# Fitting a nanobody to a cupin surface

How does a binder cover a surface where greasy and charged side chains lie close together? Burying aromatic and aliphatic groups is generally favorable, but taking water away from a glutamate has a price. Our target, an (S)-ureidoglycine aminohydrolase cupin domain-containing protein, presents just this mixture across its strands and loops.

Here is the target: MTKLIRLVPEGSKGLEPCAVVPAEALLPGSAQPVERGAIELSDGETTGGIWEATPYAESFDNYPFHEMAHVISGRVVITPAGGEAQSFGPGDTYLMEKGFTGTFEVTETLRKFYFVAA

And here is the starting nanobody: QVQLQESGGGLVQAGGSLRLSCAASGRTISTYTMGWYRQAPGKEREFVATIIGDDITKYADSVKGRFTISRDNAKNTVYLQMNSLKPEDTAVYYCAAMKRSYMGGYPIAAAYDYWGQGTQVTVSS

In silico complex, binder last:
């Protein structure tokens, strides 16, 4: 193992079905997203890869991780509780810090690179 | 809140099969993400399998095609069917649970809220 991984938008072995978003987190009226992903790194405390979801909206209460994400395609609107919404599209990068409370709304099928640390 | 108890481990010859069970108590786990991890002596704990909801399953490459994770929500129990066992499958197997899945259904071990005490599986050659 060379310990070096090229990340590509479709994943090194393609995207596989996944289910990250639990039904109880969905905002009223939201569809359950169709999700796909590829996990390229997971070492017990960190994980990174690709995630894709069709339009939906959820709330977070005290998000348990720091997450850096780079949007490959689509669009997400992230609104901190008590704060202003921000929209992220292709080429944008965001950090969602541990403890985040707010909403996460995918408005166009979103694909992103992500890296998460506990 | 949630207690997990594994059973079904033991000694088996290479090529054999075992079925592990993970019984949960304290809360219903039907909506939880459930996973199996294993740890061999002197090695890091490694991912084996996860089940998200009723029908999304993921497996480590080393067990794909040989192991099957499933759940029985009426019994609040998760299973790992292990077929075509090899000596390298020898490890303590742990059941784990978390209320919400993150990161594509293959979450980091640190994300799991509850862990069982483990059950030993030994595969002889």
């Amino acid at each position: 193992m060379t310990k070096l991984i090229r990340l590509v938008p479709e994943g090194s072995k393609g995207l596989e079905p996944c289910a990250v978003v639990p039904a109880e987190a969905l905002l009223p009226g939201s569809a359950q997203p169709v999700e796909r992903g590829a996990i390229e790194l997971s070492d017990g405390e960190t994980t990174g890869g690709i995630w894709e979801a069709t339009p939906y909206a959820e709330s977070f209460d005290n998000y348990p991780f720091h997450e850096m994400a780079h949007v490959i395609s689509g669009r997400v609107v992230i609104t901190p509780a008590g704060g202003e919404a921000q929209s992220f599209g292709p080429g944008d990068t965001y950090l969602m810090e541990k403890g985040f409370t707010g909403t996460f709304e995918v408005t166009e099928t979103l694909r992103k690179f992500y890296f998460v640390a506990a | 809140q949630v207690q997990l108890q594994e059973s079904g481990g033991g000694l088996v010859q290479a090529g054999g099969s075992l079925r592990l069970s993970c019984a949960a108590s304290g809360r219903t786990i039907s909506t939880y993400t459930m996973g199996w991890y294993r740890q061999a002596p002197g090695k890091e704990r490694e991912f084996v399998a996860t089940i998200i909801g009723d029908d999304i399953t993921k497996y480590a490459d080393s067990v794909k095609g040989r192991f099957t994770i499933s759940r029985d929500n009426a019994k609040n129990t998760v299973y790992l069917q292990m077929n075509s066992l090899k000596p390298e499958d020898t490890a303590v197997y742990y059941c784990a649970a978390m209320k919400r899945s993150y990161m594509g259904g293959y979450p980091i071990a640190a994300a799991y809220d509850y862990w069982g005490q483990g059950t030993q599986v030994t595969v002889s050659s």

Every structure and binding outcome here is computed, with nothing measured at the bench. Numbering runs sequentially along each chain, without an antibody scheme. Each round makes one swap in the reference, meaning the best binder so far.

## CDR3 against the target's strands

We begin with R100I, which is predicted to reduce affinity compared with the reference. The binder's arginine lies against target P22 and F60 and forms a salt bridge with target E58. Isoleucine cannot pair with that charge, which may be the cost, though the variant has no reliable pose to inspect.

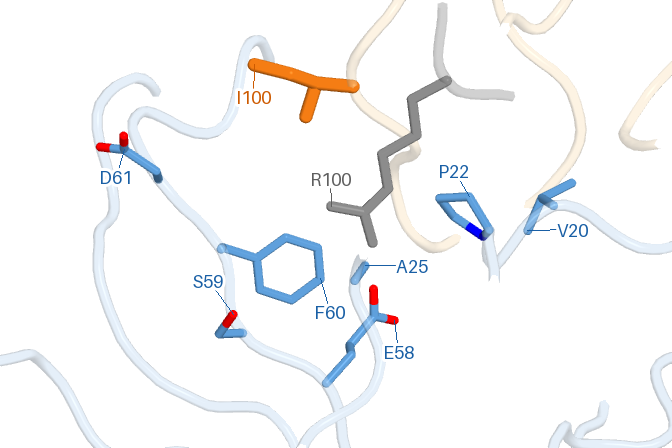
R100I near target P22, E58 and F60, with the old side chain gray, the new one orange and target residues blue. These views use one predicted model apiece and draw its polar contacts as dashes; some don't hold up in repeat predictions, and the text doesn't count them.

Next we assess R100Y, and the variant is computed to bind less strongly than the reference. Its placement is also uncertain. Neither an aliphatic nor an aromatic replacement matches arginine, which suggests that the positive charge matters. R100 stays.

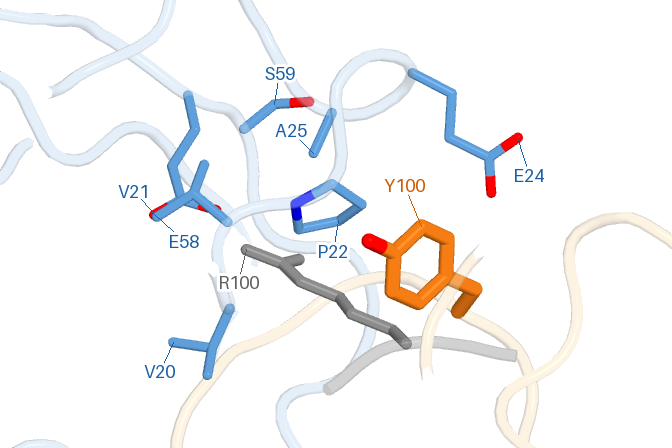
R100Y near target P22, E58 and S59.

With Y106L, the modelled binder appears to hold the target less tightly. The tyrosine rests on target I39. Leucine might seem a natural partner for isoleucine, but without a trustworthy pose we cannot say why it falls short. We keep the tyrosine.

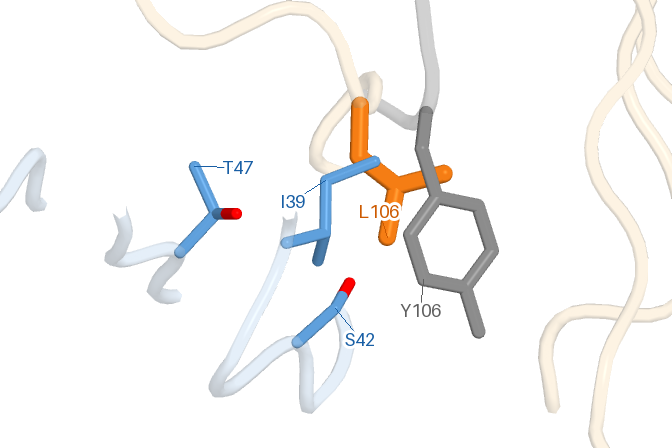
Y106L beside target I39, S42 and T47.

## The middle of CDR3

M103P, set against the reference, produces tighter predicted binding. Methionine only grazes target V20, F65 and V116, whereas proline sits against target W51 and F60. Proline rings pack well on aromatics and restrict the backbone, and either property could help.

The whole pose shifts, however, so the gain need not be local. Binder R100 and S101 gain hydrogen bonds to the backbone of target S59 and V20, respectively, and binder Y102 reaches target F60. Binder K58 loses its salt bridge to target E16, and binder Y106 leaves target I39. We carry P103 forward.

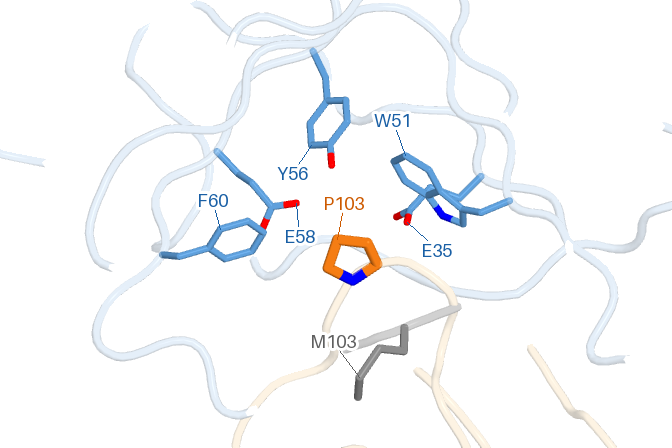
M103P near target W51 and F60, with the old binder laid onto the new pose.

Built into this new reference, G104M tightens computed binding. Glycine, with no side chain, merely brushes the target. Methionine reaches target E67, Y114 and V116, and a backbone hydrogen bond links it to target T47, so it plausibly fills unused space.

Elsewhere, binder K58 leaves target I39, regains target E16 and bonds to the backbone of target P17. Binder P103 trades target F60 for A19, and binder S101 loses its bond to target V20. M104 joins the reference.

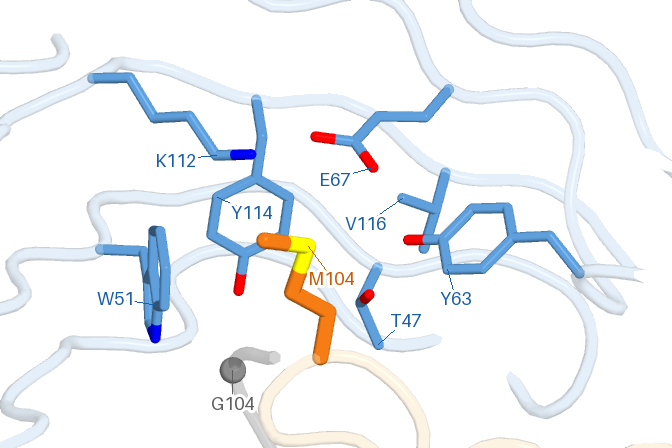
G104M among target T47, E67, Y114 and V116.

P107L is predicted to enhance affinity over the reference. Proline touches target I39, S42 and T47, while leucine keeps only I39 and S42, so the contacts alone don't explain the gain. Perhaps leucine fits more closely, or the loop relaxes without proline's constraint. We adopt L107.

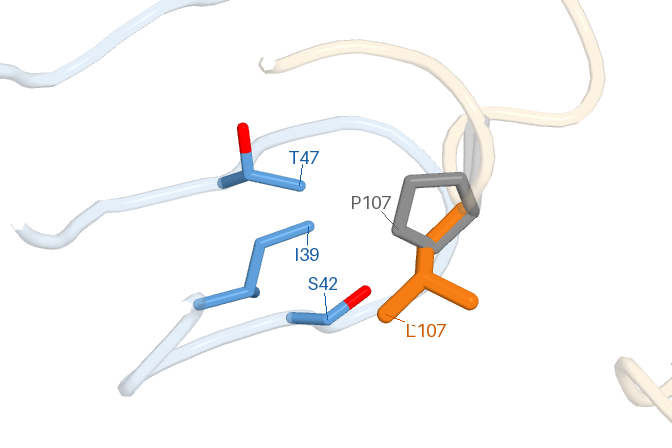
P107L beside target I39, S42 and T47.

When we assess Y106Q, the variant is expected to bind far less strongly than the reference. By now the binder's tyrosine is back on target I39. Glutamine exchanges that packing for a hydrogen bond to the backbone of target C18, while binder K58 loses target E16 and binder M104 loses target E67. Since leucine also fell short, the aromatic ring probably matters, and we retain it.

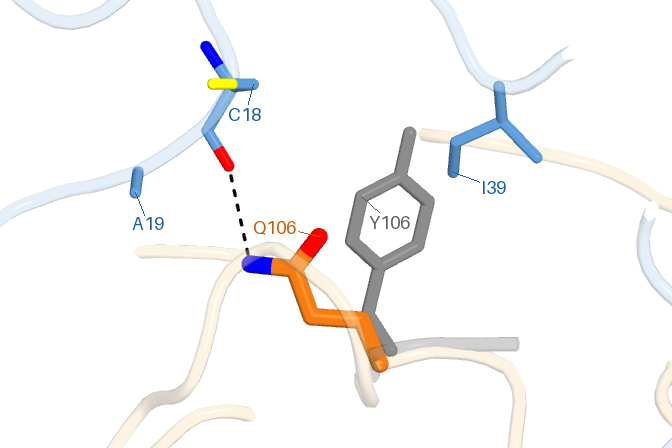
Y106Q near target C18, A19 and I39.

## Around target F65 and T47

With I108L, the binder appears to bind less tightly in the prediction. Isoleucine nestles against target E45, T46, T47 and F65, and leucine keeps these and adds G44. But binder M104 now packs against target T47 without its hydrogen bond, and loses target W51 and E67. Moving a methyl branch may be enough to disturb the loop. I108 remains.

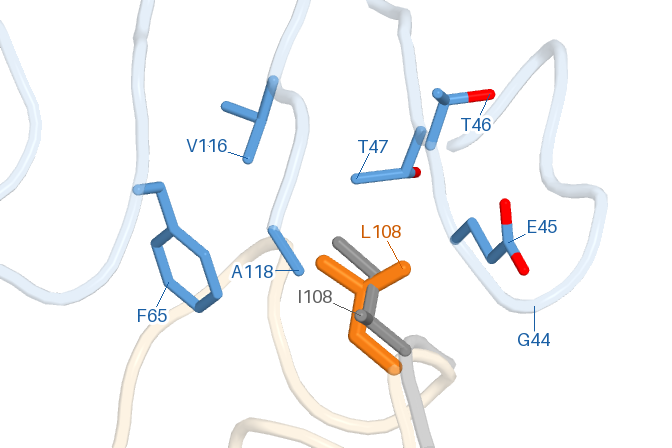
I108L among target G44, E45, T46, T47 and F65.

Y102F gives predicted binding about equivalent to the reference. Either ring lies against target F60, Y63, P64 and F65, so this aromatic patch seems to have little use for the hydroxyl. The reference keeps its tyrosine.

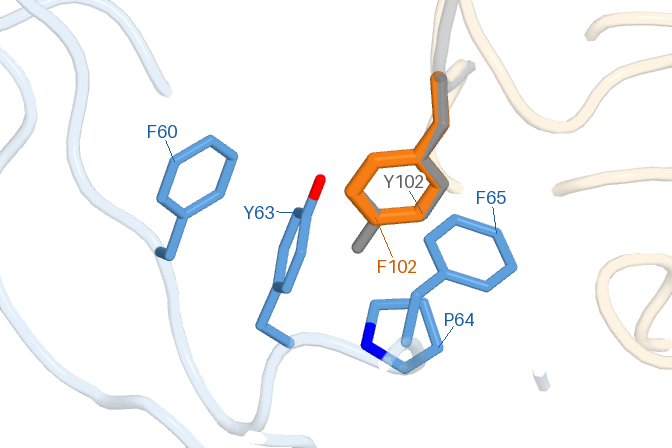
Y102F against target F60, Y63, P64 and F65.

Introduced into the reference, I108T loosens modelled binding. Threonine holds on to target F65 but gives up E45, T46 and T47. Binder M104 again loses its hydrogen bond and target W51 and E67, settling against target T47 and F65. Threonine is branched like isoleucine but smaller and polar; together with leucine, it suggests that both shape and nonpolar bulk count. We leave this swap behind.

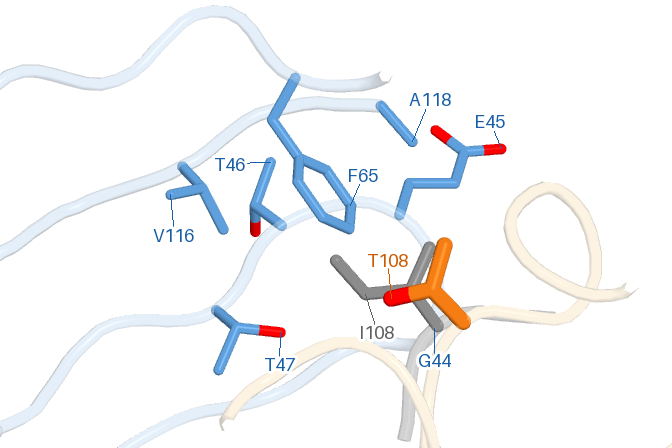
I108T near target E45, T46, T47 and F65.

M104S is predicted to roughly preserve the reference's affinity. Serine gives up target W51, E67 and V116, but touches target I39, T47 and Y114 and hydrogen-bonds to T47. Binder I108 slips off target T46. This tempers our space-filling explanation: what methionine and serine share, the T47 bond and the Y114 contact, may matter more than bulk. M104 stays.

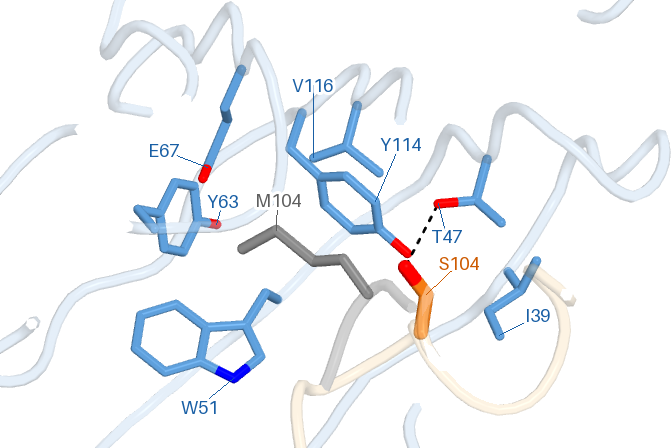
M104S among target I39, T47, W51 and Y114.

Turning to A111T, we find a variant computed to bind about as strongly as the reference. Alanine and threonine both touch target F65, and the extra atoms find no new partner. We keep alanine.

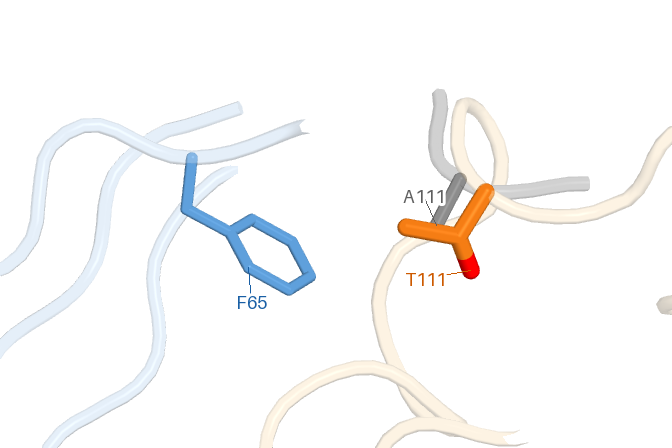
A111T beside target F65.

## The target's A19 loop and the nearby strands

With S101I, the modelled binder appears to bind far less tightly. Serine only skims target A19 and V20. Isoleucine presses on A19, while binder M104 loses target E67. A bulky, branched residue here may push CDR3 out of position, and serine stays.

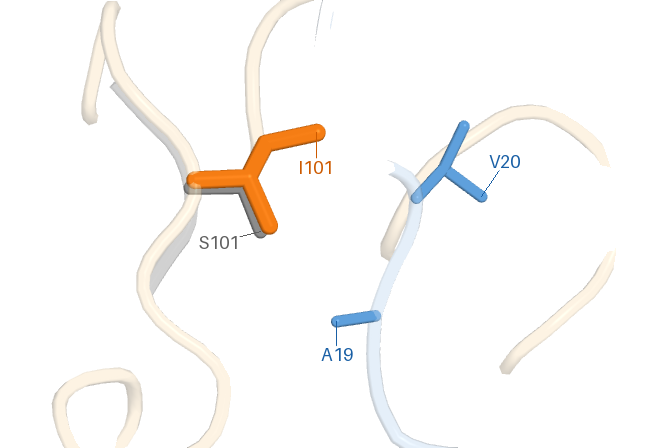
S101I beside target A19 and V20.

M104Y produces much the same predicted binding as the reference. Tyrosine retains the backbone hydrogen bond to target T47 and the contacts with target W51, E67, Y114 and V116. It adds a hydrogen bond to target K112, whose value may be offset by the water displaced. The position evidently accepts very different sizes, and we continue with methionine.

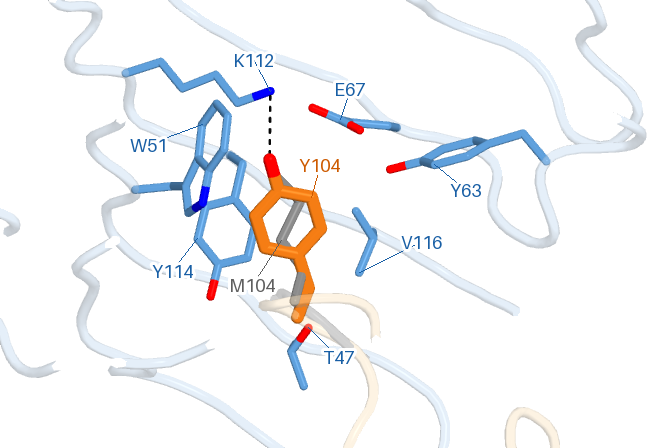
M104Y among target T47, W51, E67, K112 and Y114.

Placed in the reference's CDR2, I52L greatly loosens computed binding. Isoleucine rests on target A19; leucine touches both A19 and C18, and binder M104 loses target E67. That loss is an unlikely explanation by itself, because M104S sheds the same contact harmlessly. Altered branching may spoil the fit, but the contacts don't account for so large a drop. I52 stays.

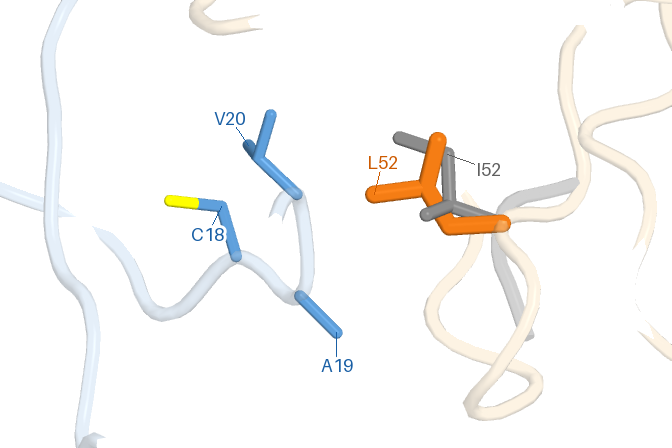
I52L beside target C18, A19 and V20.

G53L is predicted to reduce affinity sharply relative to the reference. Glycine scarcely meets target V20, whereas leucine lies against V20 and P22. Binder D54 also gains target V20, and binder M104 loses target E67. Despite the added contacts, CDR2 may need glycine's small size or backbone freedom, so we retain it.

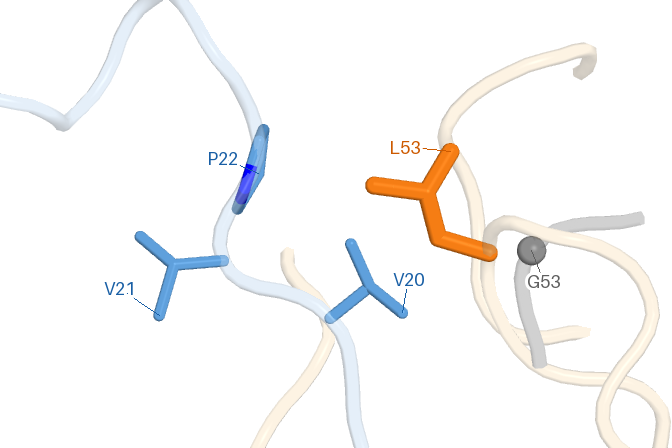
G53L beside target V20, V21 and P22.

Assessed in its turn, the S101V variant is expected to bind less strongly than the reference. Valine makes firmer contact than serine with target A19 and V20. Its penalty is milder than that of the larger isoleucine, which fits crowding, although losing the hydroxyl could contribute to both. The reference is unchanged.

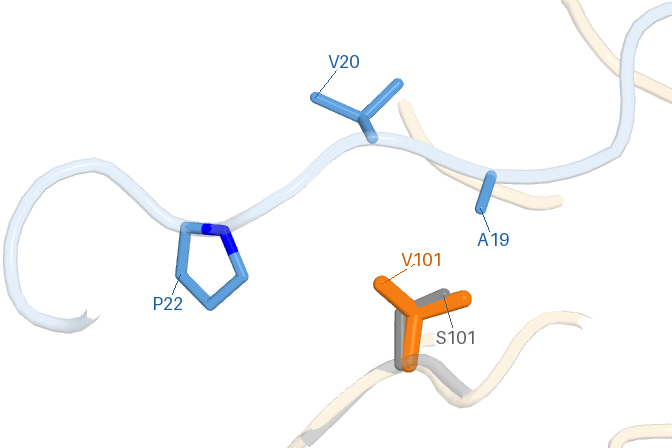
S101V near target A19, V20 and P22.

## The interface as a whole

The best design carries M103P, G104M and P107L. It is predicted to bind far better than the starting nanobody, with moderate confidence in the modelled interface.

Its sequence is: QVQLQESGGGLVQAGGSLRLSCAASGRTISTYTMGWYRQAPGKEREFVATIIGDDITKYADSVKGRFTISRDNAKNTVYLQMNSLKPEDTAVYYCAAMKRSYPMGYLIAAAYDYWGQGTQVTVSS

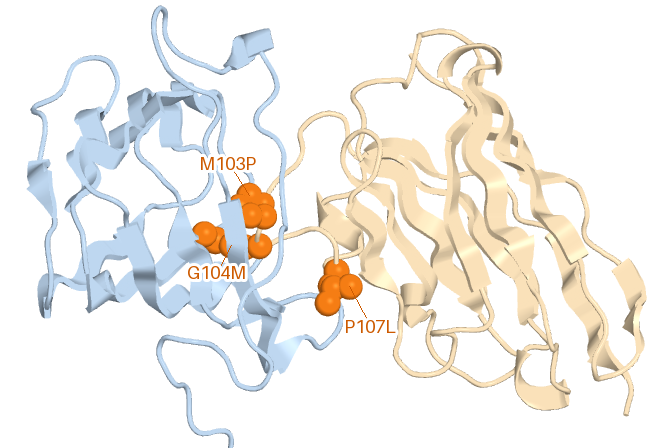
The whole final complex, with the target pale blue, the binder pale orange and the side chains changed from the start as orange spheres.

So what does this target want? The predictions favor an interface carried mainly by CDR3. On the binder, that means arginine at 100 for target E58, an aromatic ring at 102 for the patch around target Y63, and proline at 103 against target W51. Binder position 104 accepts methionine, serine or tyrosine, each bonding to target T47 and touching target Y114. Tyrosine at binder 106 and leucine at 107 cover target I39, while isoleucine at 108 spans target T47 and F65, next to a backbone hydrogen bond between binder A109 and target G44.

CDR2 supports this, with binder I52 and I56 on target A19 and binder K58 paired with target E16. The predictions favor keeping binder 53 and 101 small, and they discourage treating leucine as interchangeable with isoleucine at 52 or 108. Above all, avoid adding nonpolar bulk against target V20 and its neighbors simply to gain contacts, since those extra contacts come with weaker predicted binding.